Mutating a minibinder against a Muldoonvirus baseplate protein

The target was the baseplate hub distal subunit from Muldoonvirus, or possibly one domain of it.

Target sequence: MNLKIILPQKKINLNQREILIPKLGLKHHVLIKEVREAHENLQILMDSICPGLNKAETEIVMLHTLEFNGRIPLTKDGLSLSDITIETKTKFEFQGRVYKFRAPTFYEKFKTHREVLETLFESVDGDPTMPDFGMMPAFVGKWAKSLQETIRLGNLVGINEIMDHYE

Starting binder sequence: SAEEERRRTLEQIKKQLRFHRKELRRLEREERANRGSSQEERIKWMIFIVRFLIEVLEVALDVVRNM

In silico complex, binder last:
């Protein structure tokens, strides 16, 4: 039987935009192929759900997808998925100048703080010329850490702690 | 027939689940063997991805079983 099934959706607010989380159906499982790496399968699946997500947004959408599909509850022991906060910081001030970065994707992995800064860099006061981060004070490593932070729910930091709480 | 397609879909999902559950067990062994190493974060990241894919497949299994 060839039915065009419109899957139910729920709306969540994420970074000042609305995102539609679908019920998962047969169209989603067919995207998963054993011949692909698991992260490639995830990226294809997440792009089908909502393209253009950064790392923190991907984590939130994954959790809400599991909740909307009955795999975890919305609220457990007083913690609600609706109260997750994004901890990623992408703008930093140093010596009167504003250093702007993009947030990483869920699929980007970095070996060093310098690689984080160089890969994610956008501008200094609107000028896209990349500074030499090796010549800057050591505290810029804290910027690399802040760029890689994702989500928090109460005392739970990151998707693994949150997922473990909800299982 | 529609019933035959349903059966083929069920078997495909079950096969995918067996594959990913086997992969999860392998990754969990690797995580224990690499605790404290430079590989620990990457292995945990892969574990979470495979866990999520398993959940998607279990939802799909439930959908087909209730058709």
């Amino acid at each position: 039987m060839n039915l065009k099934i419109i899957l139910p959706q729920k709306k969540i607010n994420l970074n000042q935009r609305e995102i539609l989380i679908p019920k998962l159906g047969l169209k989603h499982h067919v995207l998963i192929k054993e011949v692909r790496e698991a992260h490639e399968n995830l990226q294809i699946l997440m792009d089908s759900i909502c393209p253009g997500l950064n790392k923190a947004e991907t984590e939130i959408v994954m959790l809400h997808t599991l909740e909307f599909n009955g795999r975890i509850p919305l609220t457990k022991d007083g913690l609600s998925l609706s109260d997750i906060t994004i901890e990623t910081k992408t703008k930093f001030e140093f010596q009167g100048r504003v250093y702007k970065f993009r947030a990483p994707t869920f699929y980007e992995k970095f070996k060093t703080h310098r690689e984080v800064l160089e890969t994610l860099f956008e501008s200094v006061d609107g000028d896209p010329t990349m500074p030499d981060f090796g010549m800057m004070p050591a505290f810029v490593g804290k910027w690399a850490k802040s760029l890689q932070e994702t989500i928090r729910l109460g005392n739970l930091v990151g998707i693994n702690e949150i997922m473990d709480h909800y299982e | 027939s529609a019933e035959e397609e349903r059966r083929r879909t069920l078997e495909q999902i079950k096969k995918q689940l067996r594959f990913h559950r086997k992969e999860l067990r392998r990754l969990e062994r690797e995580e224990r063997a690499n605790r404290g190493s430079s590989q620990e974060e990457r292995i945990k990241w892969m574990i979470f991805i495979v866990r999520f894919l398993i959940e998607v497949l279990e939802v799909a299994l439930d959908v087909v079983r209730n058709m």

Nothing was tested at the bench, so every structure and every effect on binding below is a model's prediction.

The first trial was L10E, in the binder's first helix. Here's what it did to predicted affinity: it raised it. Neither the leucine nor the glutamate kept steady contact with the target. Elsewhere, the binder's Q16 gained a hydrogen bond to the backbone of the target's H29 and the binder's L57 settled against that histidine, while its V64 lost touch with the target's L26. The benefit may have come from a small shift in how the helices sat, but the contacts at position 10 did not explain it. The L10E design became the parent sequence.

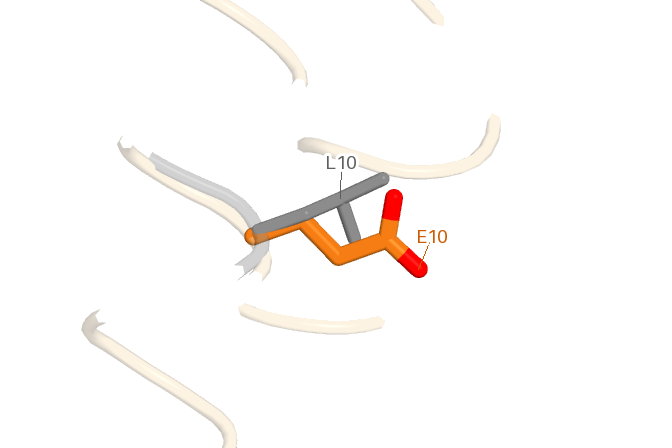
L10E, with no target residue near enough to draw; in the close-ups, old side chains are gray, new ones orange and target residues blue. These views use one predicted model apiece and draw its polar contacts as dashes; the text counts only contacts that most of the models share.

Incorporating Q16Y in the first helix and V63I in the second reduced predicted affinity. The glutamine had hydrogen-bonded to the target's H29 and to the backbone of H29 and I32, whereas tyrosine merely rested against I32 and E34. Isoleucine at 63 kept valine's contact with the target's L26 and added G25. Losing the amide's hydrogen bonds seemed the likelier cost, although the two mutations were not tested apart.

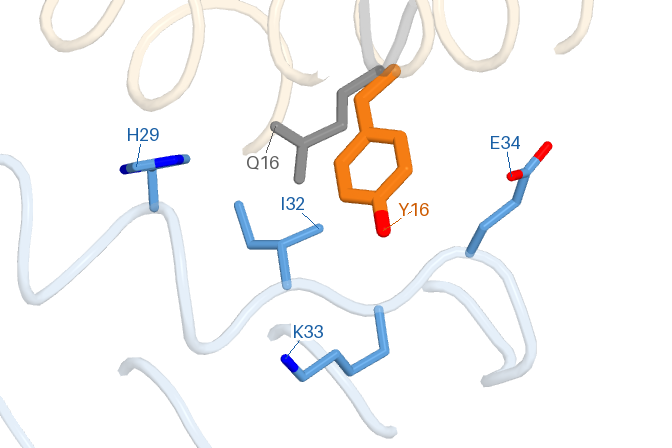
Q16Y with the target's H29, I32, K33 and E34.

The next trial paired F19N in the first helix with R51F in the second. Against the target, this form was predicted to perform far worse than the parent sequence. F19 had leaned on the target's E34, and R51 had only grazed its M163 and E167. The variant could not be placed on the target with any confidence, so there were no new contacts to interpret and no way to divide the blame.

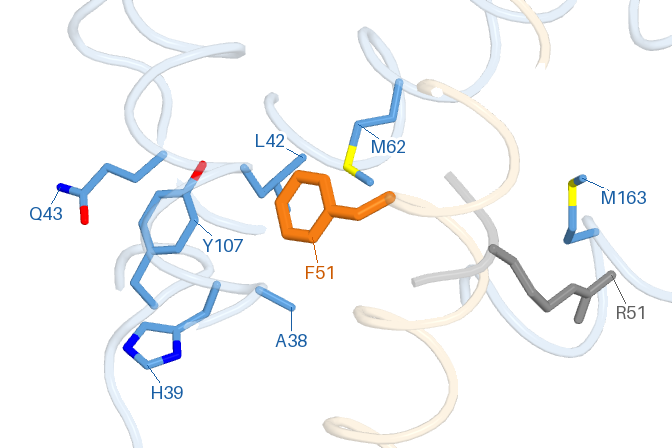
R51F laid onto the earlier design's pose, with the target's A38, H39, L42, Q43, M62, Y107 and M163.

Carrying V56K and E58Y, both in the second helix, the binder was expected to bind far worse than the parent sequence. V56 had nestled among the target's L24, I32 and L45. The variant took up a different pose, in which lysine only brushed the target's L24, H29 and N69. Tyrosine at 58 found no steady partner, where glutamate had lightly touched the target's R71. Burying a charge among hydrophobic side chains is costly, which made the lysine the more plausible cause.

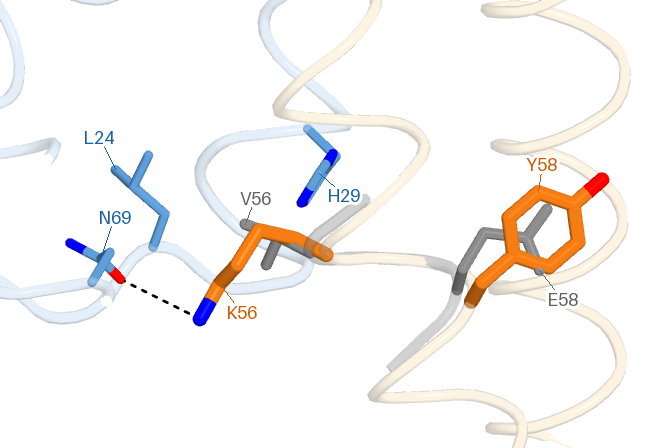
V56K and E58Y, with the old binder laid onto the new pose and the target's L24, H29 and N69 drawn.

Here's what I13V and V56A did to this binder: they lowered its computed affinity. In the first helix, valine at 13 lay against the target's H29 just as isoleucine had. Alanine at 56, however, lost the target's I32 and hardly reached L24 and L45. The pair probably suffered because a lone methyl group left that hydrophobic pocket underfilled.

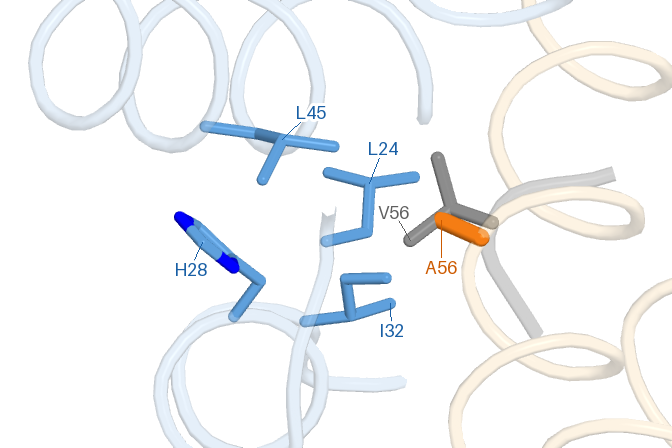
V56A with the target's L24, H28, I32 and L45.

Incorporating L57E and E58M in the second helix reduced modelled affinity. Glutamate at 57 kept leucine's contacts with the target's H29 and I32 and added a hydrogen bond to H29. At the same time, the binder's Q16 lost its hydrogen bonds to that histidine, and its F19 left the target's E34. Methionine at 58 stayed as distant from the target's R71 as glutamate had been. The new hydrogen bond may simply have displaced existing ones while bringing a charge next to the nonpolar I32.

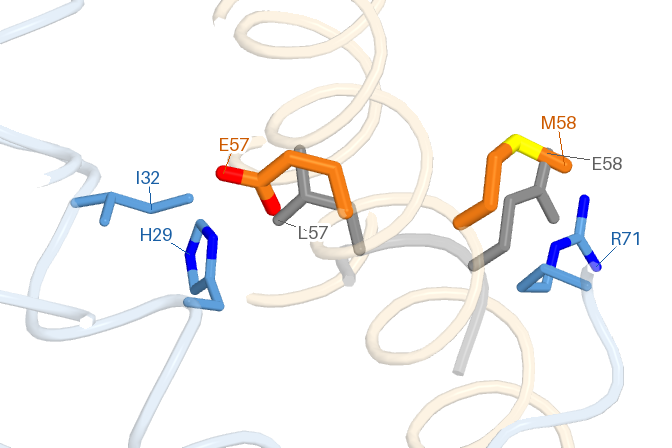
L57E and E58M with the target's H29, I32 and R71.

Against the target, the form with F19R and W45F performed worse than the parent sequence in the prediction. W45, in the second helix, had lain against the target's H39, F106 and K109 and hydrogen-bonded to the backbone of F106. Phenylalanine, which is smaller and lacks the ring NH, kept only the contact with F106. Arginine at 19 skimmed the target's K33, E34 and V35, replacing a firmer contact with E34. Either mutation could have hurt, though more contact visibly disappeared at 45.

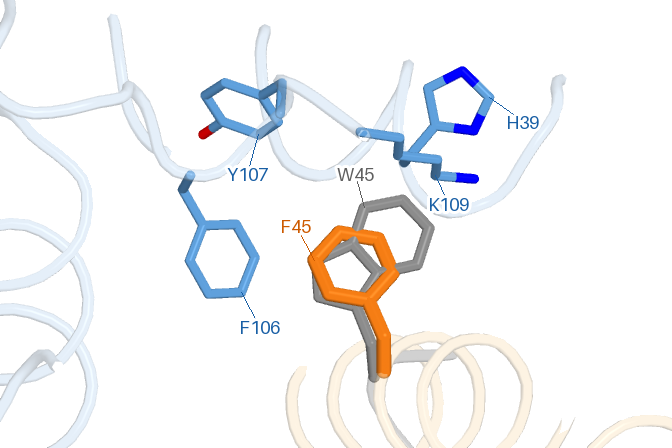
W45F with the target's H39, F106, Y107 and K109.

Carrying L53A alone, the binder was predicted to bind far worse than the parent sequence. From the middle of the second helix, leucine had reached the target's I32, A38 and N41, while alanine managed only a faint touch on I32. With no other mutation involved, the loss could be assigned to this position. Shortening the side chain most likely opened a cavity in the heart of the interface.

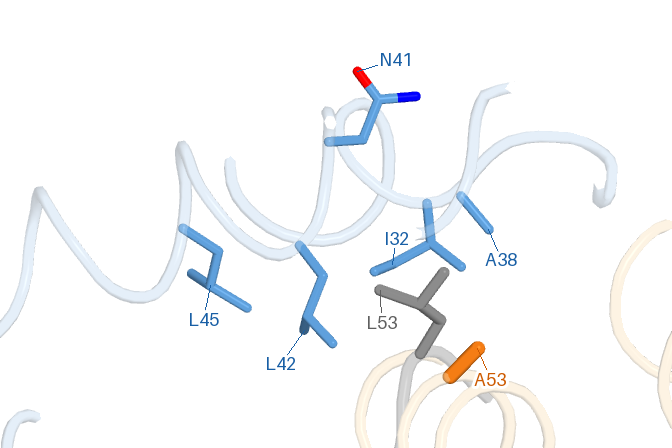
L53A with the target's I32, A38, N41, L42 and L45.

Next came E23L in the first helix and A60F in the second. Here's what they did to predicted affinity: they raised it. Position 23 had no steady contact with the target before or after. Alanine at 60 had met only the target's H29, but phenylalanine spread across L24, G25, H28, H29 and I32. The binder's Q12, E58 and V59 also picked up contacts, while Q16, F19 and F52 each gave something up. A larger side chain at 60 plausibly used space that alanine had left empty, although E23L could have contributed indirectly. Both mutations joined L10E in the new parent sequence.

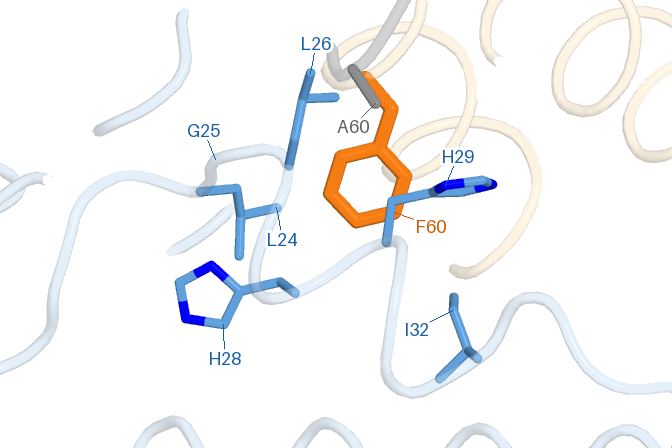
A60F with the target's L24, G25, L26, H28, H29 and I32.

Incorporating R51Q and E55S in the second helix did not appreciably alter predicted affinity, and the parent sequence was kept. In that parent, R51 formed salt bridges with the target's D164 and E167, and E55 formed one with R71 while resting on L66. Glutamine and serine retained only glancing contacts. The binder's E58 took up a salt bridge with R71, which may have compensated. It was also possible that these ion pairs were worth little, as is common when water competes for the charges.

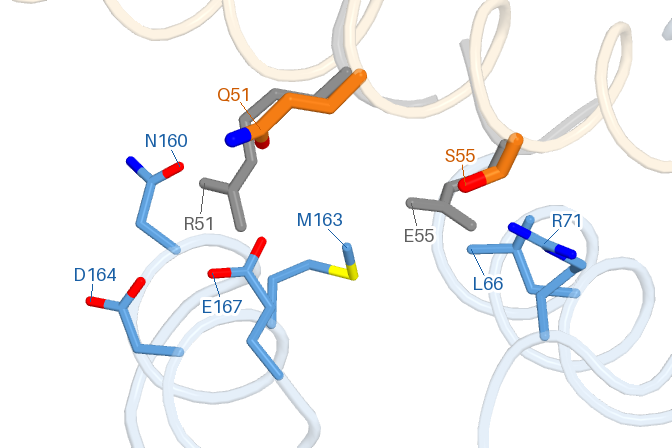
E55S and R51Q with the target's L66, R71, N160, M163, D164 and E167.

Against the target, the F48L and F60N form was computed to perform on a par with the parent sequence, and it was not adopted. Leucine at 48, in the second helix, preserved phenylalanine's contacts with the target's M62, I159 and M163 and added F106. Asparagine at 60 covered less surface than the ring, but it touched the target's L26 and H29 and hydrogen-bonded to the backbone of G25 and H29. This suggested that the site could be satisfied by polar bonds as well as by broad packing, though the two mutations might have offset each other.

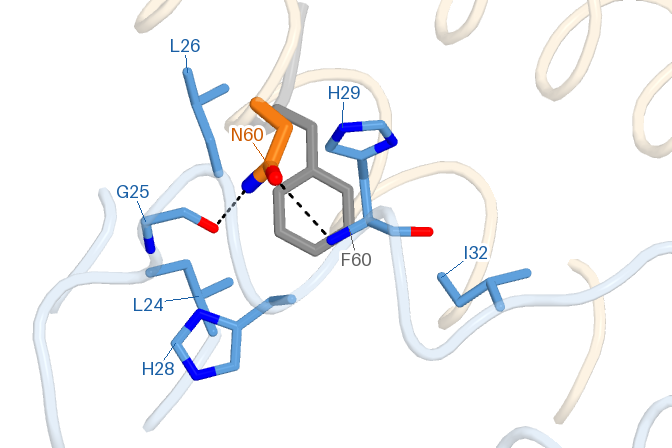
F60N with the target's L24, G25, L26, H28, H29 and I32.

Carrying E58D, the binder was expected to bind much like the parent sequence, which stayed in place. Glutamate had rested against the target's R71, and the shorter aspartate did the same while also forming a salt bridge. That extra ion pair brought no clear benefit, perhaps because the binder's E55 already supplied R71 with a negative partner.

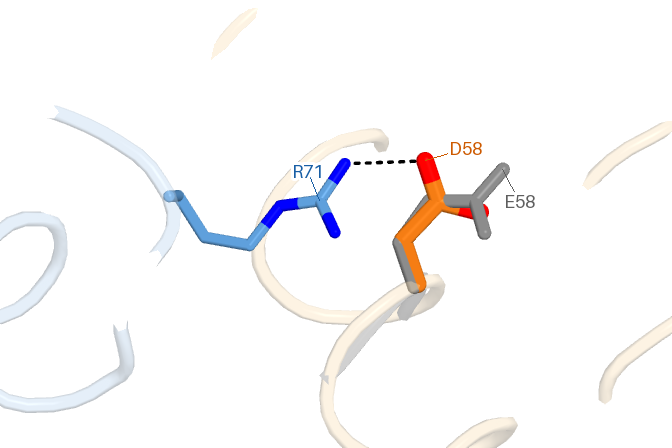
E58D with the target's R71.

Here's what R51E did to this binder: it left modelled affinity essentially unchanged. Reversing the charge removed the salt bridges with the target's D164 and E167, and the glutamate made no steady contact in their place. As a single mutation, this was good evidence that those bridges added little. The parent sequence kept its arginine.

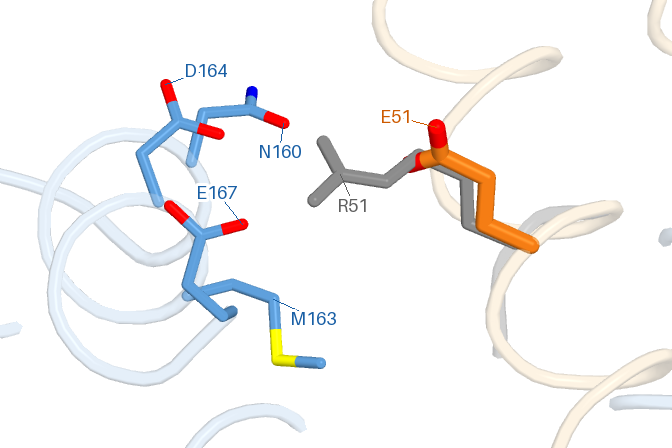
R51E with the target's N160, M163, D164 and E167.

Incorporating V56L and V64S reduced predicted affinity. Leucine at 56 touched the target's L24 and L45, as valine did in the parent sequence. Near the end of the second helix, serine at 64 kept only a trace of valine's contact with the target's L26, although the binder's T9 now reached that residue. The loss could have reflected weaker hydrophobic cover for L26, a poorer fit of the longer leucine at 56, or both.

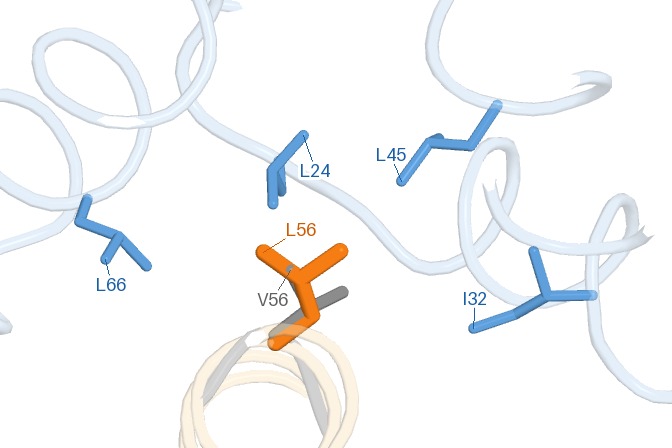
V56L with the target's L24, I32, L45 and L66.

Against the target, the E5Q and V59A form was predicted to perform about as well as the parent sequence, and it was set aside. Early in the first helix, E5 had lain against the target's M1 and hydrogen-bonded to its backbone, whereas glutamine scarcely reached it. In the second helix, alanine at 59 kept the target's R71 but lost L24 and N69. The binder's E55 drew closer to R71 and its D62 formed a salt bridge there. Either the lost contacts were minor or these gains made up for them.

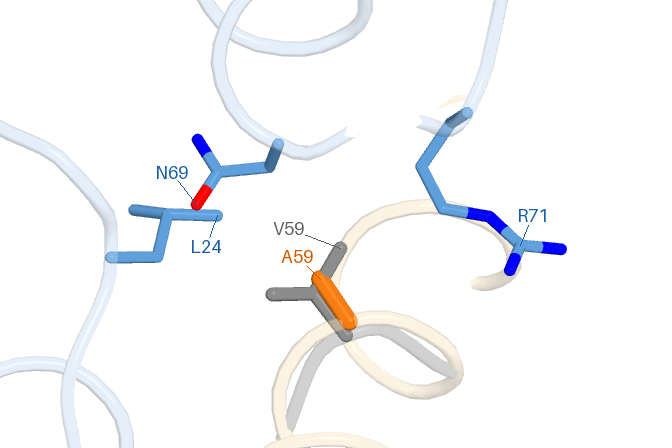
V59A with the target's L24, N69 and R71.

Carrying F48Y and E55Q, the binder was computed to bind like the parent sequence, so neither mutation was kept. Tyrosine at 48 traded the target's M62, I159 and M163 for N160, perhaps because its hydroxyl preferred a polar neighbor. Glutamine at 55 stayed against the target's L66 and replaced the salt bridge to R71 with a hydrogen bond. Along with the earlier serine variant, this suggested that a negative charge at 55 was dispensable.

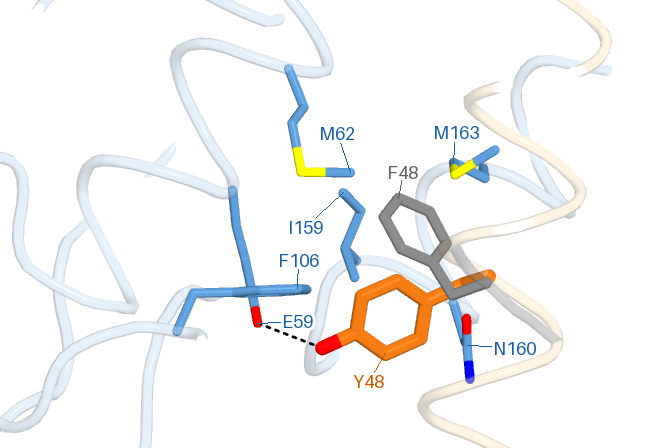
F48Y with the target's E59, M62, F106, I159, N160 and M163.

The best design overall carried L10E, E23L and A60F. It was predicted to bind far better than the starting design, and its modelled interface was a confident one.

Final binder sequence: SAEEERRRTEEQIKKQLRFHRKLLRRLEREERANRGSSQEERIKWMIFIVRFLIEVLEVFLDVVRNM

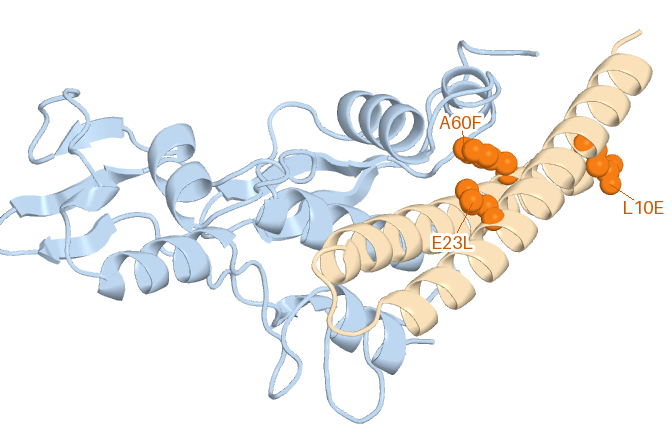
The final complex, with the target in pale blue, the binder in pale orange and the side chains that differ from the start as orange spheres.

For this target, the predictions favored a hydrophobic stripe along the binder's second helix. The clearest requirement was the bulk of leucine at 53, facing the target's A38. Valine was preferred at 56, against the target's L24 and L45, and tryptophan at 45, beside the target's F106, although the evidence for both came from paired mutations. The binder's I49 and F52 lay against the target's L42 and its neighbors but were never varied. At 60, the predictions favored something larger than alanine, with phenylalanine or asparagine reaching the target's G25 and H29. They also leaned toward an amide at 16, to hydrogen-bond with the target's H29 and I32, and nonpolar residues at 57 and 64.

The models allowed more freedom at 5, 48, 51, 55, 58 and 59, and making or breaking salt bridges with the target's R71, D164 and E167 changed little. The choices to avoid, on these predictions, were shrinking 53 or 56, putting a charge into the pocket at 56 and combining F19N with R51F, with caution due as well in replacing Q16 or W45.